Q: A tryptophan in a loop stands out at this site on a bacterial Activator of Hsp90 ATPase homologue 1/2-like C-terminal domain-containing protein.

The target is: MSNSFVYVTYIRTTPKKLWEALTAPEFNRQFFLCSYQESDWKVGSSWKLIFPDGRVADSGEILEIDPPRRLVIKWRNEWMPEIRQDGYTRCTFTIEPDGELMKLAVTHEADGPHRLIGNVAKGWPLVLASLKSLLETGKGFERPPSKA

The starting minibinder, 87 residues long, is: GKLEVDVDIDKTGMSKKDIKEAELIAQDIRIRVFWQWLARDENAKEDKEVEIKEKTPDGKYEVDLKFLMRPNGDLEAKADLRLAKLN

Folding the sequences together gives this model.
């Protein structure tokens, strides 16, 4: 039974650069498996994760935002019907300086058993490795593997 | 498990711009299949085959997508992407 997932990583970057990479669509496309986020980035604004062809992958709402330290997104999968039926989850990004590194913690959770939590536990490690690569080397993982 | 995805773009009638658009659609298909593979039922006891026929949101392209999901975690997908006919 999975209702929460936590992943912590350390990235050699600045608070401004990390925040910009997390929130700007042009940087999202470079680390987020070619997908991008769309939001007005205000409490109460809609939030969407969008596939390269414009279809909505996930959607929800900004619950909290305190640049460059904290972002909380109400988050539902829209394209896998059974997971959509499990409803909304909450995804929290926290950013804390640690010397010349930024500690990024991603917490993805639901109020009870939720199939999206198991899925994001598989996806977040890859996506966050891509983000770290983008910020430290200039290149993320622009597409998923095409074969084993 | 292994993931294999083959996206075939039928370029018949496509302009240079259309081919670039089709390549983005193929990338979207690969992403969707990748997420299906990550989300696979690890307790499945038999093969599951799914066929999806769809048009892109703008109606311009057609996609025939077939999945074969195996209990051992393998997923094989084949997609055929082409300009849509208007009927």

How are edits to the binder judged?

A: Each step is compared with the baseline, the best design so far. All structures and outcomes are computed, and none is confirmed by experiment.

Q: What is the expected affinity change for lysine 2 to leucine with leucine 38 to proline?

A: A decrease. Proline may disrupt the binder's first helix, but the strand edit at position 2 comes with it, and neither design is placed reliably on the target.

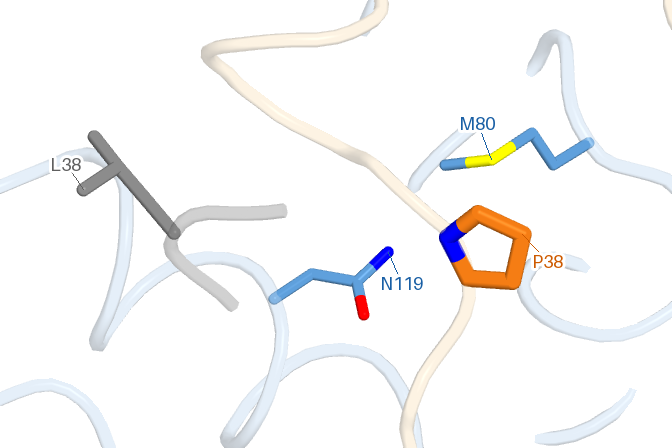
Leucine 38 to proline near target Met80 and Asn119, with the old binder overlaid on the new pose, the old side chain gray, the new orange and target residues blue. In every panel, a dashed line is a polar contact in that particular model; the text counts only contacts that most of the models share.

Q: Do glutamine 36 to phenylalanine and glutamate 42 to aspartate reduce binding?

A: No, predicted binding holds. The helix gains a ring and a loop acid shortens, but the pose stays uncertain, and the start remains the baseline.

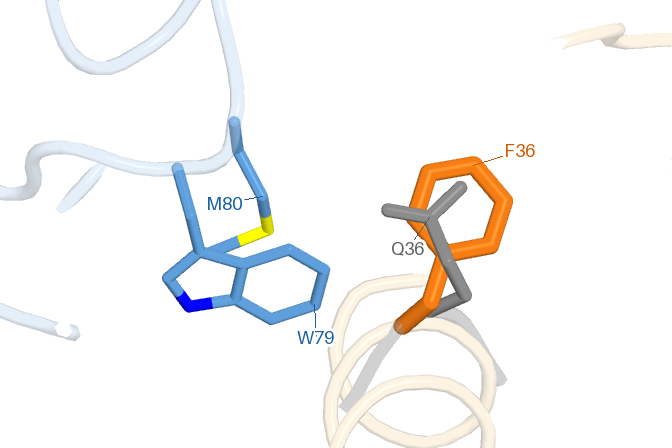
Glutamine 36 to phenylalanine, with target Trp79 and Met80.

Q: Would a variant with aspartate 28 to phenylalanine, arginine 32 to aspartate and alanine 39 to glutamate outcompete the baseline?

A: No, it is predicted to lose. The helix becomes more negative overall, though there are no dependable contacts to explain the loss.

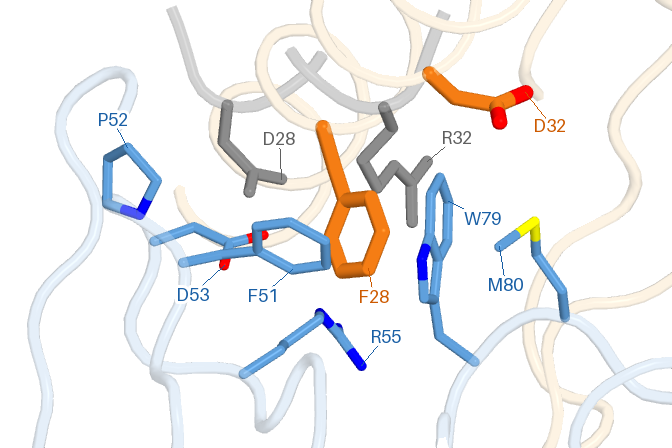
Aspartate 28 to phenylalanine and arginine 32 to aspartate, with target Phe51, Asp53 and Arg55.

Q: Tell me whether arginine 30 to lysine with proline 57 to alanine leaves binding better or worse.

A: Neither; modelled binding looks about equal. The helix keeps its charge and a loop loses a rigid residue, with the binder's placement still unresolved.

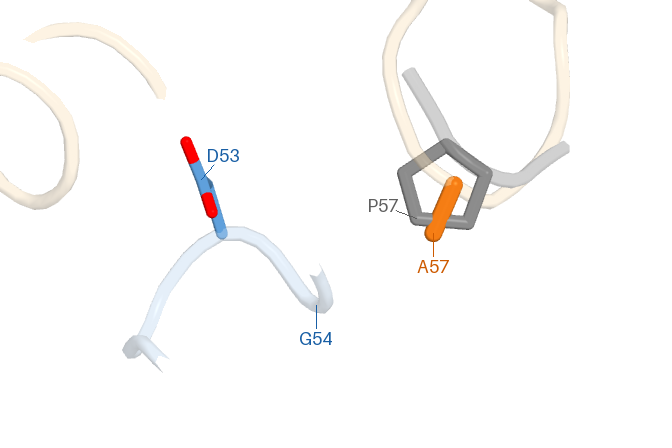
Proline 57 to alanine near target Asp53 and Gly54, with the old binder overlaid on the new pose.

Q: Is binding preserved, improved or reduced following arginine 30 to histidine and isoleucine 31 to glutamine?

A: Reduced, in the prediction. The helix gives up a charge and a hydrophobic side chain, and either could matter.

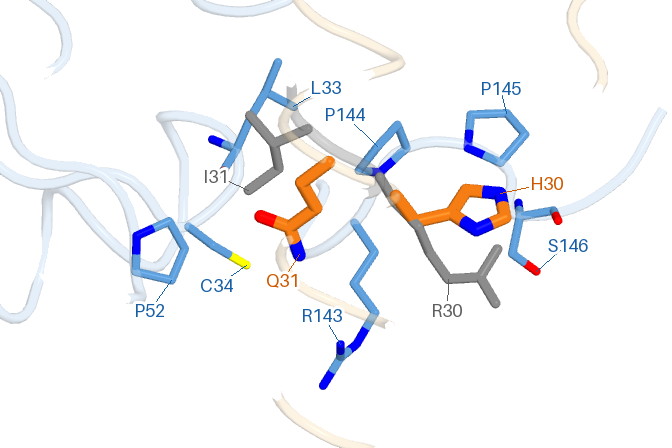
Arginine 30 to histidine and isoleucine 31 to glutamine, with target Cys34, Pro52 and Pro144.

Q: Does valine 5 to tyrosine with arginine 32 to serine help or hurt?

A: Neither, as computed. A bulkier strand residue and a smaller helix residue still yield no trustworthy pose.

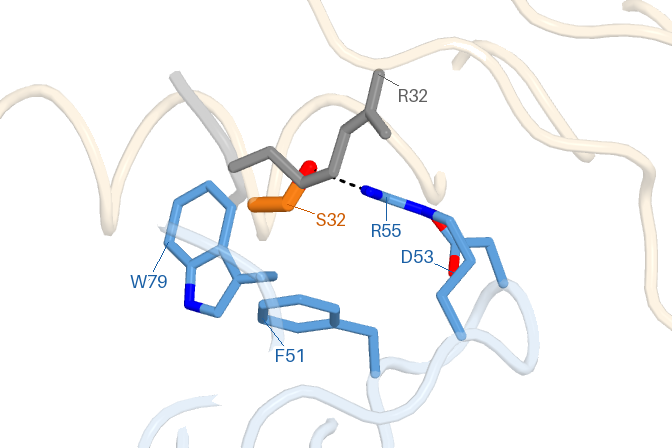
Arginine 32 to serine, with target Phe51, Arg55 and Trp79.

Q: What affinity change is expected from arginine 32 to isoleucine and glutamate 54 to tyrosine?

A: None to speak of. Trading these charges for more hydrophobic groups leaves the docking uncertain.

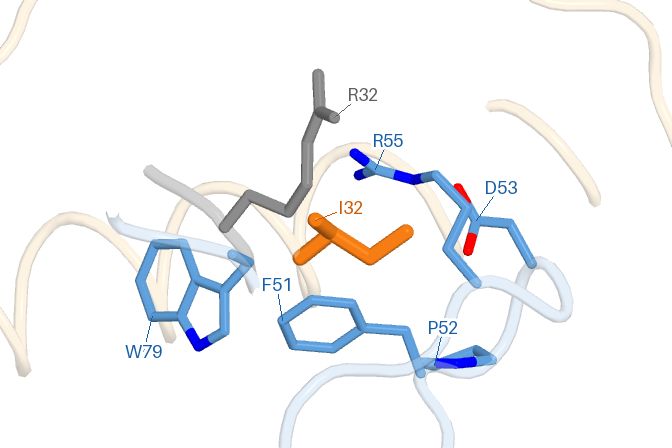
Arginine 32 to isoleucine, with target Phe51, Arg55 and Trp79.

Q: Do arginine 32 to phenylalanine, glutamine 36 to methionine and alanine 39 to glycine reduce binding?

A: Yes, they reduce predicted binding. Glycine may loosen the helix, but no reliable contacts point to a cause. The baseline is still the start.

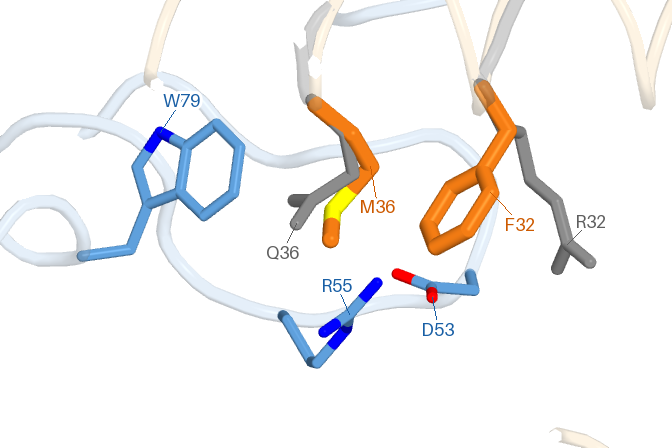
Arginine 32 to phenylalanine and glutamine 36 to methionine near target Arg55 and Trp79, with the old binder overlaid on the new pose.

Q: Would lysine 2 to serine with glutamine 36 to isoleucine outcompete the baseline?

A: Yes, plausibly it would, by a large predicted margin. The binder now has a credible pose, in which its Ile36 grazes target Trp79 and its Ser2 makes no consistent contact. So light a touch does not explain the gain, and neither edit can be credited alone. Both enter the baseline.

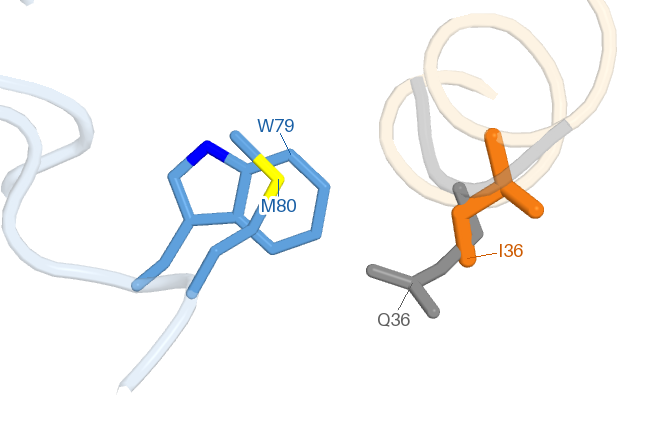
Glutamine 36 to isoleucine, with target Trp79 and Met80.

Q: Is binding better or worse with glutamate 21 to methionine and phenylalanine 67 to methionine?

A: Better, as modelled, and both are kept. On the binder's helix, Met21 brushes target Asp53, where Glu21 has no lasting contact; strand position 67 stays off the interface. Binder Arg30 comes to rest against target Ser146, while binder Glu42 loses its salt bridge to target Lys122. Removing an acid near Asp53 may ease repulsion, though the edits are not tested separately.

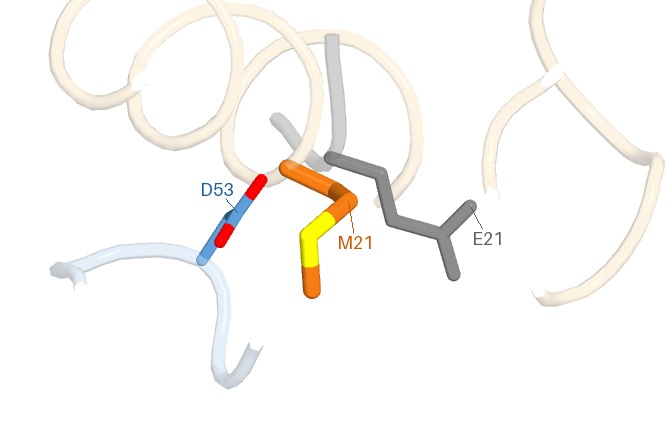
Glutamate 21 to methionine, with target Asp53.

Q: Is binding preserved, improved or reduced following aspartate 28 to threonine, alanine 39 to valine and glutamate 54 to aspartate?

A: Greatly improved, by prediction, and all three join the baseline. Binder Asp28 lies against target Phe51 and Asp53, putting acid beside acid. Neutral Thr28 keeps that packing and hydrogen bonds to the side chain and backbone of Asp53. This is a plausible source of the gain, though it is not isolated. As before, binder position 39 meets target Asn119, and position 54 forms a salt bridge with target Arg55.

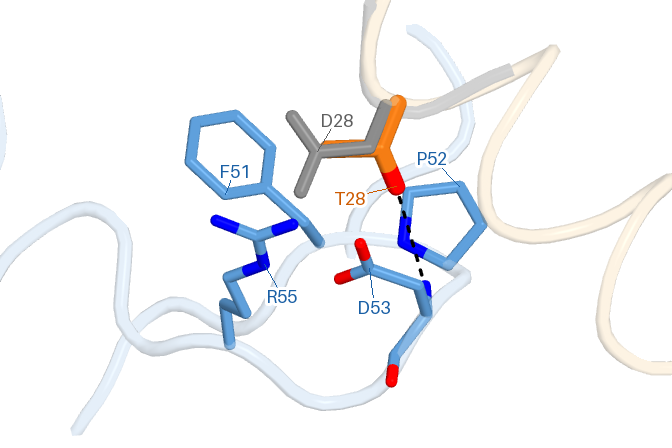
Aspartate 28 to threonine, with target Phe51 and Asp53.

Q: Do arginine 32 to methionine, leucine 38 to tyrosine and arginine 40 to glutamine help or hurt?

A: Neither, in the model. Binder Met32 keeps arginine's contacts with target Phe51 and Trp79 without putting a positive charge beside target Arg55. Binder Tyr38 reaches beyond target Lys122 to Leu126 and Lys147, and binder Gln40 turns a light touch on Lys122 into a backbone hydrogen bond. Contacts with target Ser146 are lost, perhaps offsetting the gains, and the baseline stands.

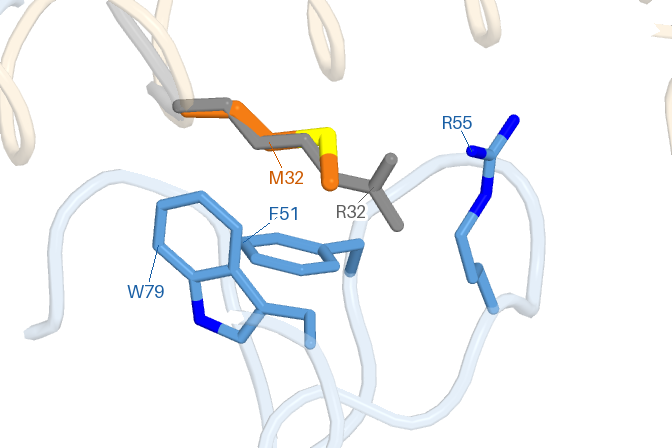
Arginine 32 to methionine, with target Phe51, Arg55 and Trp79.

Q: Would glutamine 27 to leucine, arginine 32 to tyrosine and valine 39 to alanine together outcompete the baseline?

A: No, that variant is expected to lose. Binder Leu27 keeps target Pro52 and adds Cys34, but gives up glutamine's contact with Ser146 and hydrogen bond to the Pro144 backbone. Binder Tyr32 holds target Trp79 but loses Phe51, and Ala39 only skims target Asn119 and Lys122. Binder Arg30 also loses its hydrogen bond to the Ser146 backbone. This step alone cannot apportion the loss.

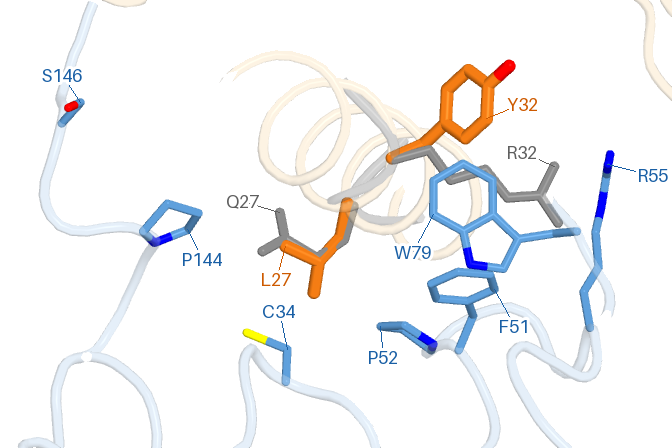
Glutamine 27 to leucine and arginine 32 to tyrosine, with target Cys34, Phe51, Pro52 and Trp79.

Q: Do methionine 21 to histidine and arginine 32 to lysine reduce binding?

A: No, computed binding holds, and the baseline is unchanged. Binder His21 brushes target Asp53 as methionine does. Binder Lys32 mimics arginine, lying against target Phe51 and Trp79 with its charge near Arg55. The hydrogen bond from binder Arg30 disappears at no evident cost.

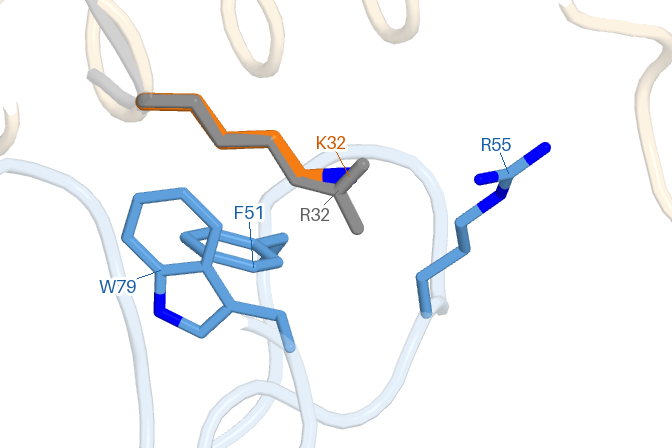
Arginine 32 to lysine, with target Phe51, Arg55 and Trp79.

Q: Would a variant with glutamine 27 to leucine, arginine 32 to methionine and aspartate 54 to glutamate beat the baseline?

A: Plausibly not; the prediction has them evenly matched. Binder Leu27 again meets target Cys34 and Pro52, and Met32 nestles against target Phe51, Arg55 and Trp79. Relief of repulsion may balance the loss of hydrogen bonds from binder positions 27 and 30 and of the salt bridge from 54. None of these edits is kept.

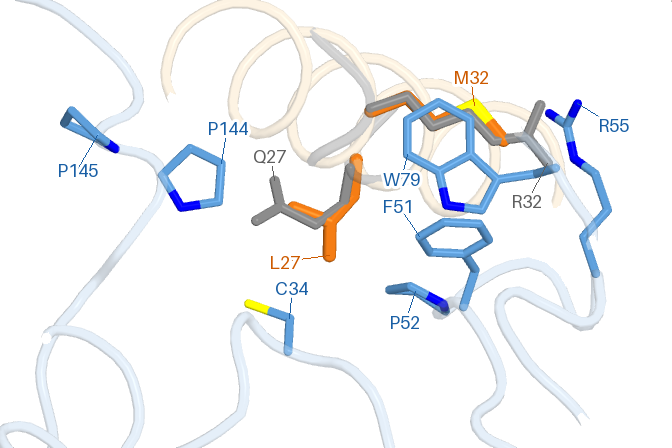
Glutamine 27 to leucine and arginine 32 to methionine, with target Cys34, Pro52, Arg55 and Trp79.

Q: Tell me whether glutamine 27 to glutamate with arginine 30 to glutamine binds better or worse than the baseline.

A: Neither; predicted binding is about equal. Both binder positions let go of target Pro144 and Ser146. Binder Glu27 sits against target Cys34 and Pro52, and Glu42 regains its salt bridge with target Lys122, which may compensate.

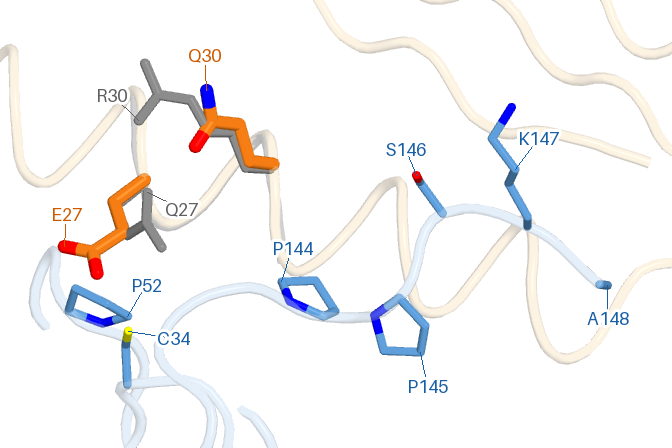
Glutamine 27 to glutamate and arginine 30 to glutamine, with target Cys34, Pro52, Pro144 and Ser146.

Q: Is binding preserved, improved or reduced following glutamine 27 to leucine and valine 39 to alanine?

A: Preserved, as modelled, so the baseline stays. Binder Leu27 shifts toward target Cys34 and Ala39 loosens its contact with target Asn119, while binder Leu3 gains a backbone hydrogen bond to target Ser146. The earlier losing variant with these edits differs only by Tyr32, which implicates tyrosine in that background, perhaps because its ring fits poorly beside target Phe51.

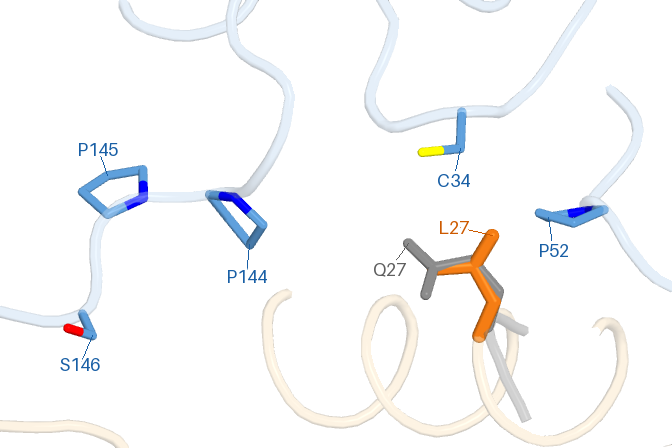
Glutamine 27 to leucine, with target Cys34, Pro52 and Pro144.

Q: Does isoleucine 31 to alanine with arginine 32 to methionine help or hurt?

A: Neither, by prediction. Binder Ile31 touches target Cys34, Phe51, Pro52 and Pro144, whereas alanine reaches only Phe51, and binder Asp54 loses its salt bridge. Met32 may make up for this by replacing repulsion from target Arg55 with packing.

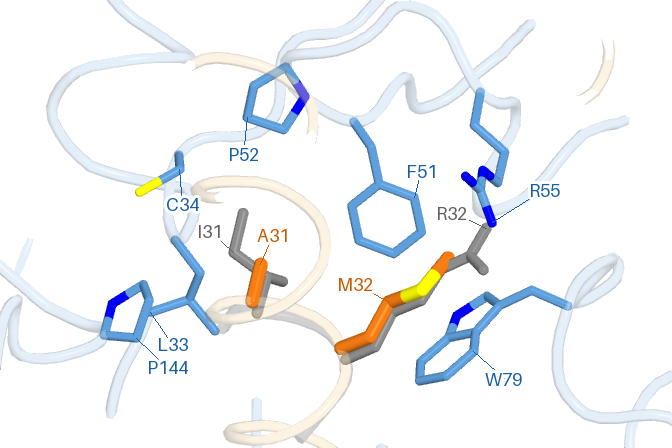
Isoleucine 31 to alanine and arginine 32 to methionine, with target Cys34, Phe51, Arg55 and Trp79.

Q: Which design comes out best?

A: The one carrying Ser2, Met21, Thr28, Ile36, Val39, Asp54 and Met67. It is predicted to bind far better than the start, with a confidently modelled interface.

Its sequence is: GSLEVDVDIDKTGMSKKDIKMAELIAQTIRIRVFWIWLVRDENAKEDKEVEIKDKTPDGKYEVDLKMLMRPNGDLEAKADLRLAKLN

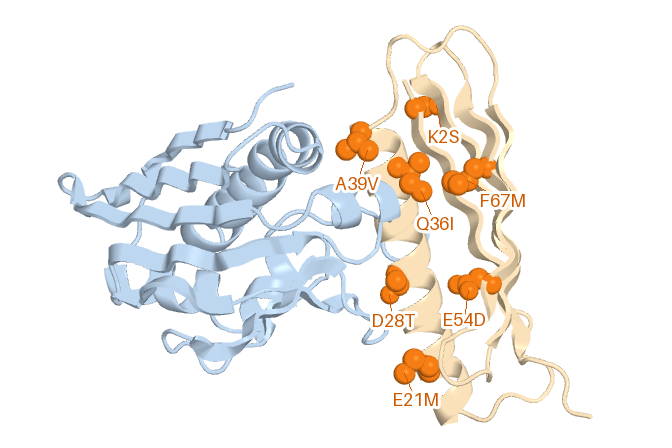
The final complex, with the target pale blue, the binder pale orange and side chains that differ from the start as orange spheres.

Q: What does this target want from a binder?

A: The predictions favor a helix with a largely hydrophobic face. Binder Leu24 and Ile31 cover the region around target Pro52, while the rings of Phe34 and Trp35 share target Leu33 and reach Leu126 and Trp79 respectively. Binder Leu38 and Val39 meet target Lys122 and Asn119. Neutral residues appear to suit target Asp53, especially a small hydrogen-bonding one at binder position 28, and Ile36 accompanies a large gain, though each arrives with other edits.

Binder position 32 accepts long, flexible arginine, lysine or methionine against target Phe51 and Trp79. The polar contacts from binder positions 27, 30 and 54, and even the bulk at 31, look tradable. The predictions argue against tyrosine at 32 and, more tentatively, against acids facing target Asp53 and proline or glycine in the helix.